# Editing a minibinder against a gamma-glutamylcyclotransferase family protein

The target was a gamma-glutamylcyclotransferase family protein from Cytophagales.

Target sequence: MSEYLFTYGTLMKGFDNPFARILQDASEYAGDGHFPGLLYLVSWYPGAVYLEQNPSKVYGEIYKLSEQKELLKQLDEYEDVFEDEKESLYLRKVVPVTRTDGKIIHCWAYLYNQQVHDLPVIPEGDFKKISL

Starting binder sequence: SSEEKRENLRRSVVRRRLKALKFLGWYKAQLIEELGPGEGERVAEIVAAEAEKDFAAFLAEVAEKLRKVDEAEERERRERQ

Predicted starting complex, target first:
Amino acid sequence: MSEYLFTYGTLMKGFDNPFARILQDASEYAGDGHFPGLLYLVSWYPGAVYLEQNPSKVYGEIYKLSEQKELLKQLDEYEDVFEDEKESLYLRKVVPVTRTDGKIIHCWAYLYNQQVHDLPVIPEGDFKKISL
Amino acid sequence: SSEEKRENLRRSVVRRRLKALKFLGWYKAQLIEELGPGEGERVAEIVAAEAEKDFAAFLAEVAEKLRKVDEAEERERRERQ
């Protein structure tokens, strides 16, 4: 079980979001990082897929969790993670995240779990750098 | 159960709307920073209007899913009789 969460969307610093506040109250910022994959624009919020061999990267923030079980239960609600995986908007998986200093940290991440074939790719892979 | 499916659909509407509104609020601030308060706000209104169209389409999808839940429940009730 990882003690780290990687977030690339509306849970990041700078978003006025009560769940982002819950995260920040129950964690410690541990740096910026990325994983190989693609970032999609999904109804004006991001969804990432992990693609181990992909040259594109998804950028975000790493947090070390202090109350992991309770926090992840609340974030799962925010991310529409249901018992029925087919109906879940995101799935929470552990992925290898490369921090900006080059260290690999295995983090929980919310990976998008619906169809992406019609969705625009965010080419920068960074939700804070989106240009519409 | 049918009630669980309905509740999941209701929560999905609320959570997805929350995500979109928080992004749009953040993006409006970025537009104002980049383009100034007048033009930034004008562009933000255009973006918000497009997002409202996307949300309306999503609501139509949810309404159809709710209809299918109701139909399945009614079919099951008839089959028991």

All structures and binding effects described here were computed, and none was measured.

## Design 1: R16E

Arg16, on the binder's first helix, rested against target Tyr45 and Leu89. For binding, R16E was predicted to be detrimental, so the starting design remained the current lead. The variant could not be placed reliably on the target, leaving the cause unclear.

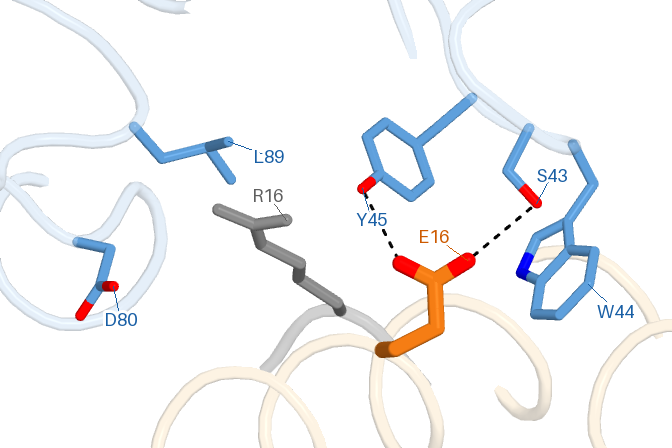
R16E near target Tyr45, Asp80 and Leu89, with the old side chain gray, the new one orange and target residues blue. Only one of the repeated predictions is pictured each time, with dashes for its possible hydrogen bonds; the description keeps to bonds found in a majority of the models.

## Design 2: W26L

Farther along that helix, Trp26 lay against target Phe15 and Lys128. With W26L, binding was expected to decrease relative to the current lead. No dependable bound arrangement emerged; leucine may have been too small to cover the same surface.

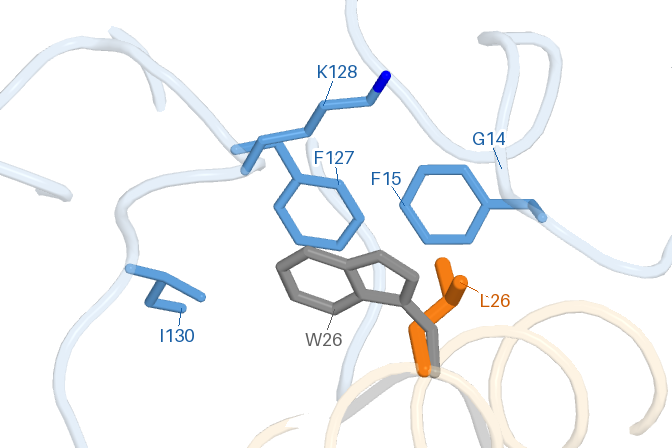
W26L overlaid on the earlier pose, near target Phe15 and Lys128.

## Design 3: W26F

This edit offered target Phe15 and Lys128 a smaller aromatic ring in place of binder Trp26. Our calculations indicated that W26F disfavored complex formation. Placement was again uncertain, but both replacements suggested that tryptophan's broad double ring mattered.

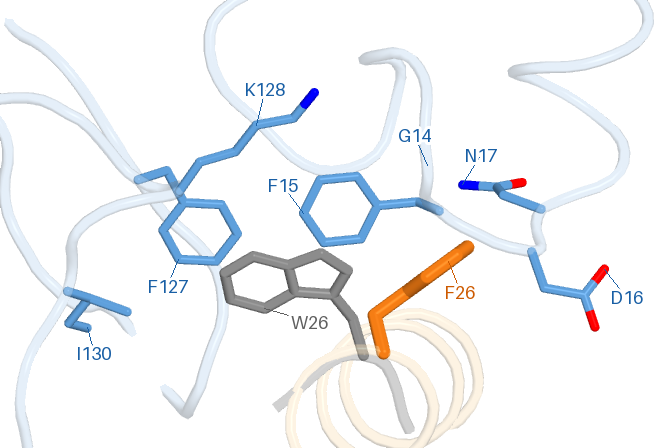
W26F overlaid on the earlier pose, near target Phe15 and Lys128.

## Design 4: S12R/E50K

Binder Ser12 hydrogen-bonded to target Asp80, while Glu50, on the binder's second helix, grazed target Trp44. The pair was predicted to be highly beneficial, and this design became the current lead.

Arg12 touched target Phe82 and formed a salt bridge and a backbone hydrogen bond with target Glu87, while Lys50 settled against Trp44. Binder Arg15 also gained bonds to target Glu77 and Asp80. Added positive charge plausibly suited these acidic residues, though neither edit could be credited alone.

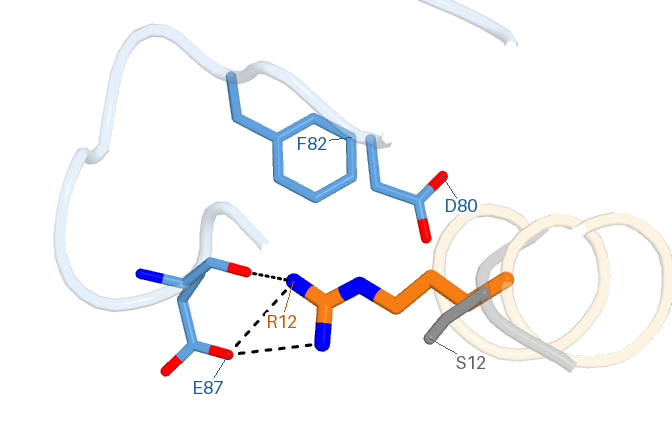
S12R with target Asp80, Phe82 and Glu87.

## Design 5: R16E

In the current lead, binder Arg16 formed a salt bridge with target Asp80 and touched target Leu89. With R16E, binding was expected to decrease sharply. The complex was poorly defined, but trading a salt bridge for like charges may have been costly in this background.

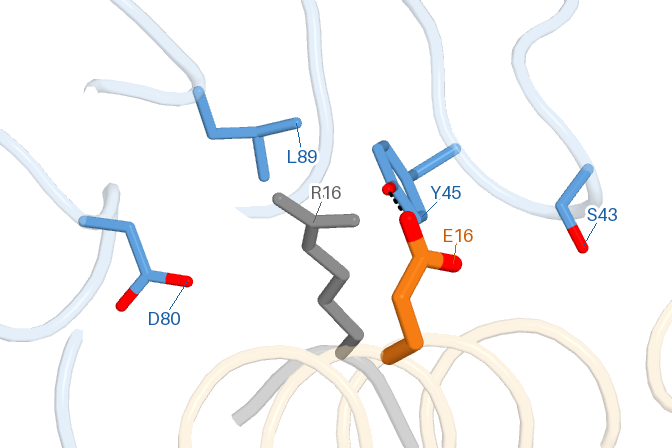
R16E with target Ser43, Tyr45, Asp80 and Leu89.

## Design 6: L18I/A51G

Binder Leu18 nestled against target Phe19 and Tyr78, and binder Ala51 against target Trp44. Our calculations indicated that L18I/A51G disfavored complex formation. Both new residues made only glancing contact, and binder Asp54 lost its hydrogen bond to Trp44. Looser packing at either site could have been responsible.

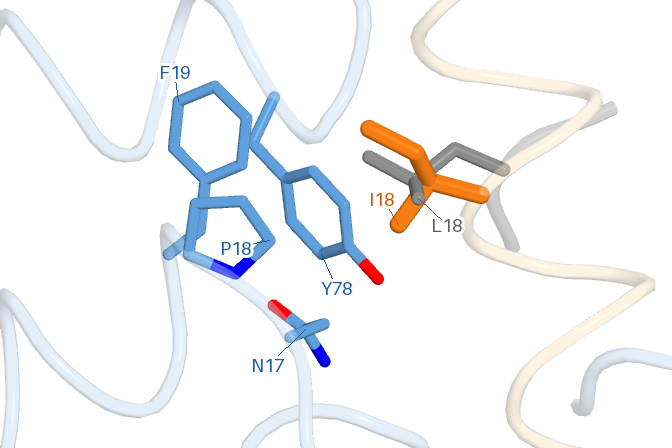
L18I beside target Asn17, Pro18, Phe19 and Tyr78.

## Design 7: R15M

Binder Arg15 lay against target Glu77 and Tyr78, bonding to the Glu77 backbone and pairing with target Asp80. R15M was predicted to be strongly detrimental. No reliable complex emerged, perhaps because the current lead depended on those polar links.

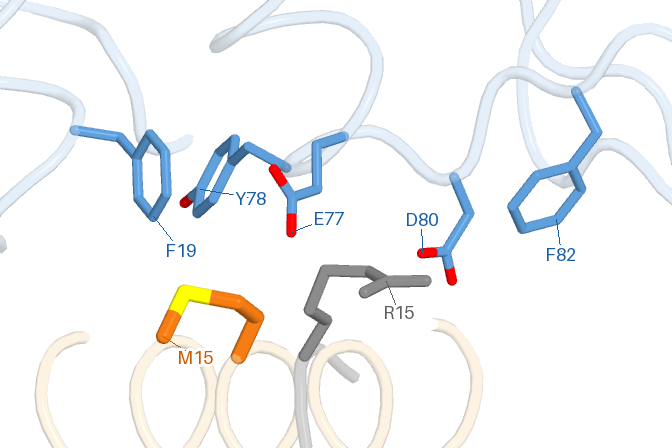
R15M among target Phe19, Glu77, Tyr78 and Asp80.

## Design 8: R12M/F23L

Binder Arg12 engaged target Phe82 and Glu87, while binder Phe23 sat among target Trp44, Phe127 and Ile130. With R12M/F23L, binding was expected to fall far below that of the current lead. The binder's position became uncertain. Losing a salt bridge, underfilling a hydrophobic pocket, or both might explain this.

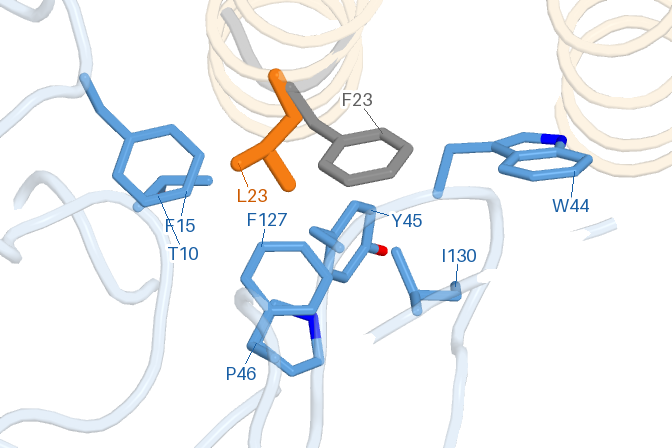
F23L overlaid on the earlier pose, near target Trp44, Phe127 and Ile130.

## Design 9: A51L

The methyl group of binder Ala51 met target Trp44. Our calculations indicated that A51L strongly disfavored complex formation. There was no trustworthy placement to inspect, but leucine probably needed more room than Trp44 allowed.

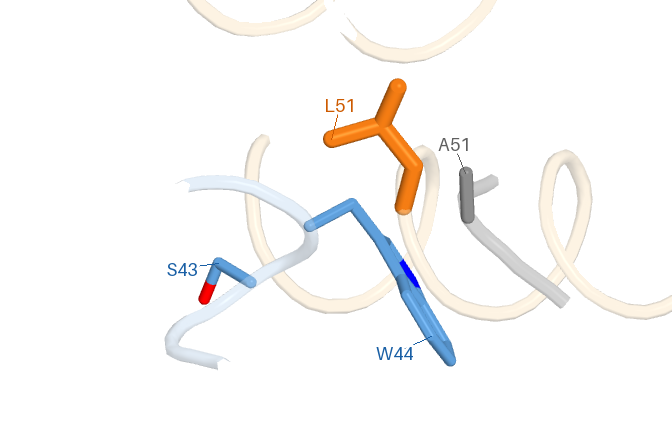
A51L beside target Ser43 and Trp44.

## Design 10: A20S

Binder Ala20 only brushed target Ser43, Trp44 and Tyr45. A20S was predicted to be highly detrimental to binding. No clear arrangement was found, and such light contacts explained little. A hydroxyl may have been hard to bury against this loop.

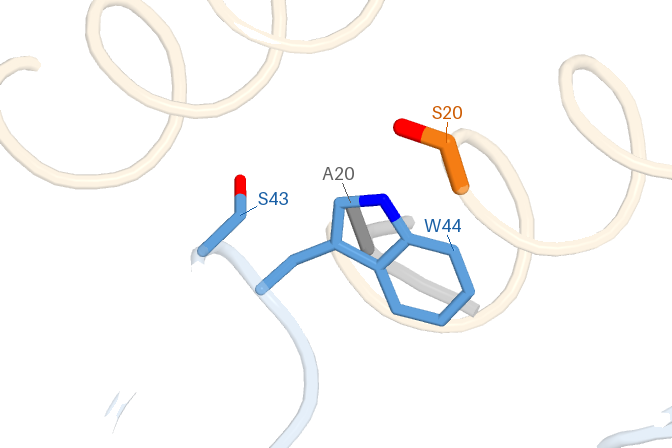
A20S beside target Ser43 and Trp44.

## Design 11: K22S

Binder Lys22 lay along target Asp16 and Asn17, hydrogen-bonding to the Asp16 backbone. With K22S, binding was expected to increase, and the edit joined the current lead.

Ser22 hydrogen-bonded to Asn17 and touched target Thr10, while binder Trp26 reached target Gly14. A short side chain may have fitted this loop more closely, although binder Arg16 lost its contacts with target Asp80 and Leu89.

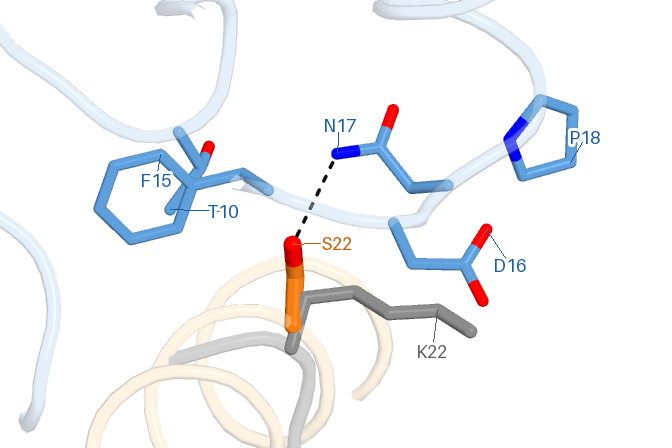
K22S with target Thr10, Asp16 and Asn17.

## Design 12: R15M

Binder Arg15 still touched target Tyr78 and the Glu77 backbone, but no longer paired with target Asp80. Our calculations indicated that R15M favored complex formation, and it was carried forward.

Met15 fitted against target Phe19, Glu77 and Tyr78, and binder Arg16 regained its lost contacts. Only K22S separated this design from design 7. With arginine's salt bridge already gone, a flexible hydrophobic chain apparently suited the aromatic neighbors better.

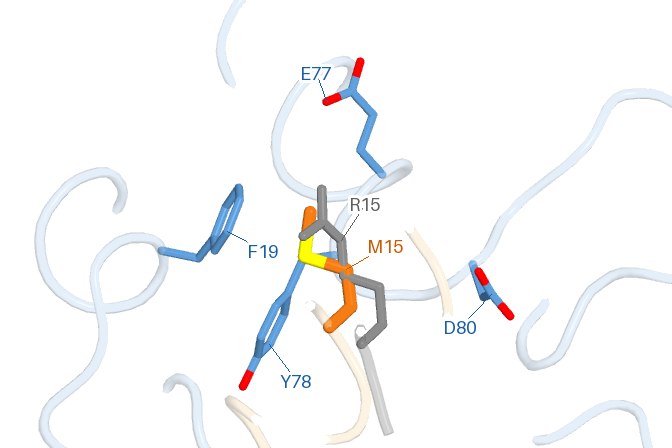
R15M with target Phe19, Glu77, Tyr78 and Asp80.

## Design 13: N8W

Early in the binder's first helix, Asn8 touched target Phe82. N8W was predicted to be roughly neutral and was not kept. Trp8 met the same ring. Binder Arg11 gained a salt bridge to target Glu77 while binder Asp54 lost its hydrogen bond to target Trp44, so gains and losses may have balanced.

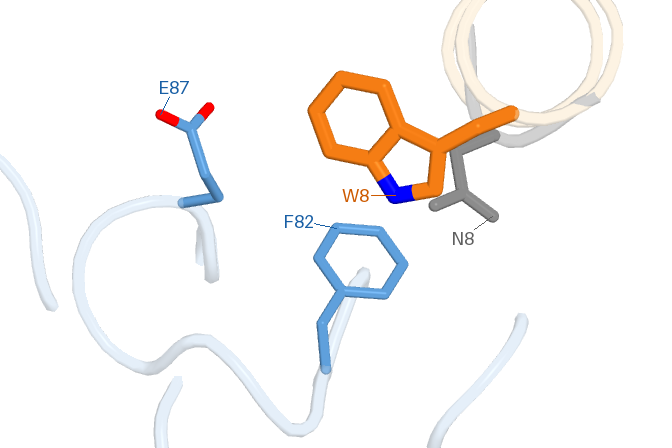
N8W near target Phe82 and Glu87.

## Design 14: R16E

Binder Arg16 again paired with target Asp80 and leaned on target Leu89. With R16E, binding was expected to increase, and this design became the current lead.

Glu16 hydrogen-bonded to target Ser43 and Tyr45, binder Ala20 closed against target Trp44, and binder Arg12 picked up Leu89. Unlike designs 1 and 5, this one carried Met15 and Ser22. That setting may have let Arg12 serve Asp80, freeing position 16 for other partners.

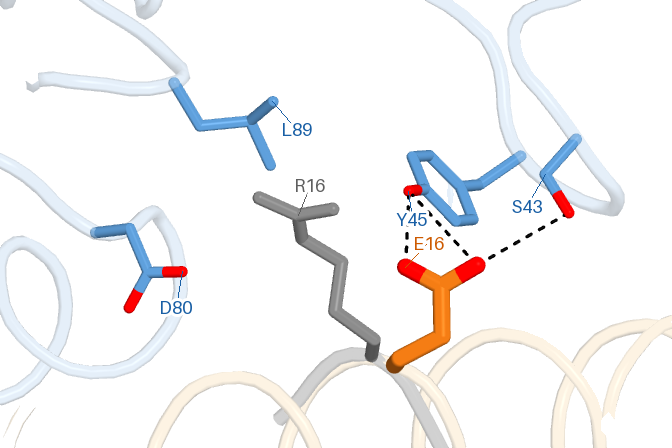
R16E among target Ser43, Tyr45, Asp80 and Leu89.

## Design 15: R12M

Binder Arg12 now touched target Leu89 and formed a salt bridge with target Asp80. Our calculations indicated that R12M was about neutral toward complex formation, so the current lead stood. Met12 lay against target Asp80 and Phe82, perhaps making up in packing what it lost in charge.

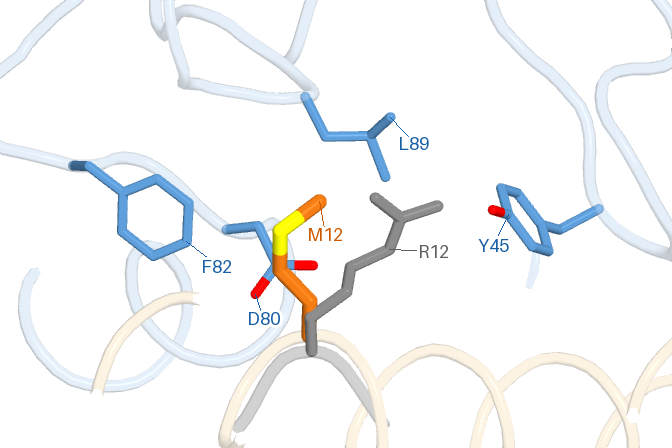
R12M with target Asp80, Phe82 and Leu89.

## Design 16: R12M/K50Q

Binder Arg12 contacted target Asp80 and Leu89, and binder Lys50 flanked target Trp44. The pair was predicted to be essentially neutral and was set aside. Met12 packed as before and Gln50 still met Trp44, suggesting that this contact did not require a positive charge.

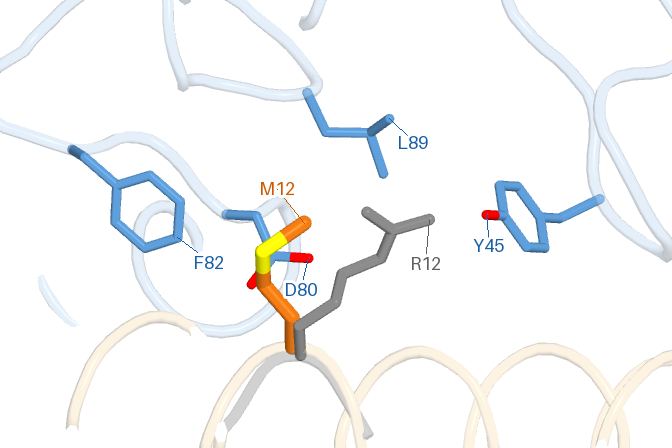
R12M near target Tyr45, Asp80, Phe82 and Leu89.

## Design 17: R12S/S22A

Binder Arg12 paired with target Asp80, and binder Ser22 hydrogen-bonded to target Asn17. With R12S/S22A, binding was expected to stay about level with the current lead, which was retained. Ser12 hydrogen-bonded to Asp80, and Ala22 touched target Thr10 and Asn17. Small size at position 22 seemed more important than the hydroxyl.

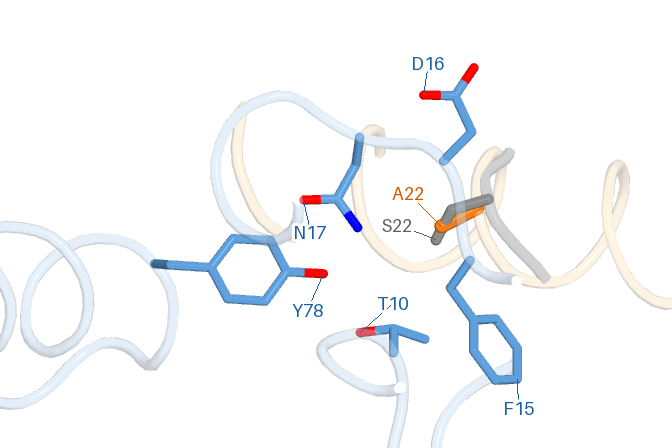
S22A beside target Thr10, Asp16 and Asn17.

## Design 18: N8E/S22D

Binder Asn8 rested on target Phe82, and binder Ser22 bonded to target Asn17. Our calculations indicated that N8E/S22D strongly disfavored complex formation.

Glu8 still met Phe82, and Asp22 hydrogen-bonded to target Asn17 and the Asp16 backbone, so the contacts did not readily explain the drop. Extra negative charge near the target's acidic loops was a possible cause, through either edit.

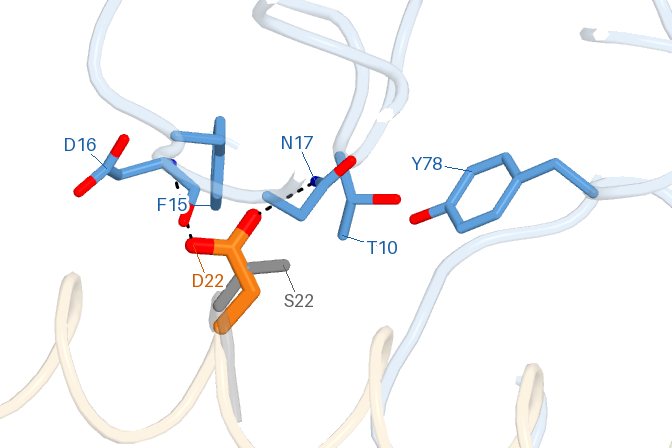
S22D beside target Phe15, Asp16 and Asn17.

## Design 19: K19W

Binder Lys19 lay against target Tyr45 and Tyr78, bonded to the Tyr78 backbone and formed a salt bridge with target Glu79. K19W was predicted to be detrimental and was not kept. Trp19 touched those residues and target Leu89 but made neither polar bond, which the added bulk apparently could not replace.

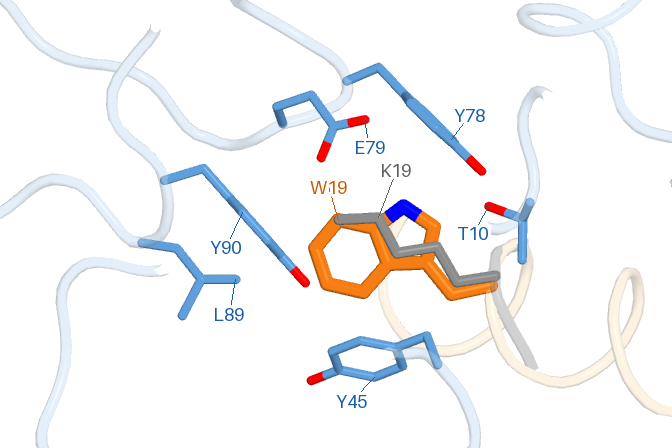
K19W among target Tyr45, Tyr78, Glu79 and Leu89.

## The highest-ranked design

Design 14, carrying S12R/R15M/R16E/K22S/E50K, was the overall best, with predicted binding far better than that of the start.

Final sequence: SSEEKRENLRRRVVMERLKALSFLGWYKAQLIEELGPGEGERVAEIVAAKAEKDFAAFLAEVAEKLRKVDEAEERERRERQ

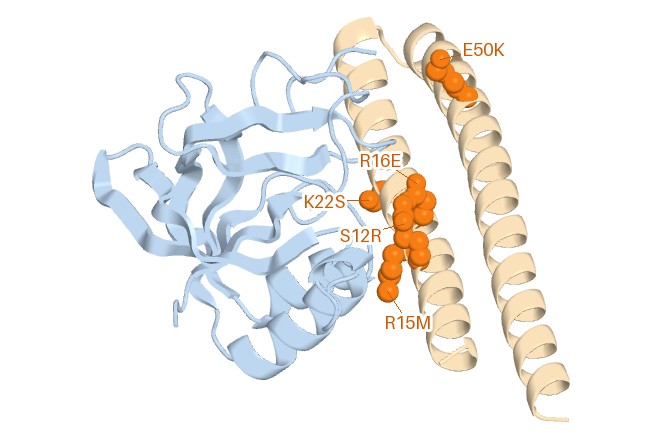
The final complex, with the target pale blue, the binder pale orange and side chains that differ from the start as orange spheres.

## What this target wants from a binder

The predictions favored close packing around target Trp44, supplied by binder Ala20, Phe23, Val47, Lys50 and Ala51, with a hydrogen bond from Asp54. Alanine was preferred to serine at position 20 and to leucine at 51. They also favored keeping binder Trp26 against target Phe15 and Lys128, and binder Lys19 paired with target Glu79. Binder Leu18 and Phe23 looked worth preserving, though each was changed only alongside another edit.

At binder position 22, a small uncharged residue was favored. With serine there, methionine was preferred at 15, beside target Phe19 and Tyr78. With both present, glutamate was preferred at 16, facing target Ser43 and Tyr45. These last two edits lowered predicted binding in earlier backgrounds, so they should not be assumed to work alone.

Binder positions 8, 12 and 50 tolerated some variety in the later designs. The predictions argued against shrinking Trp26, crowding target Trp44, trading Lys19's charge for bulk, and placing acids at binder positions 8 and 22 together.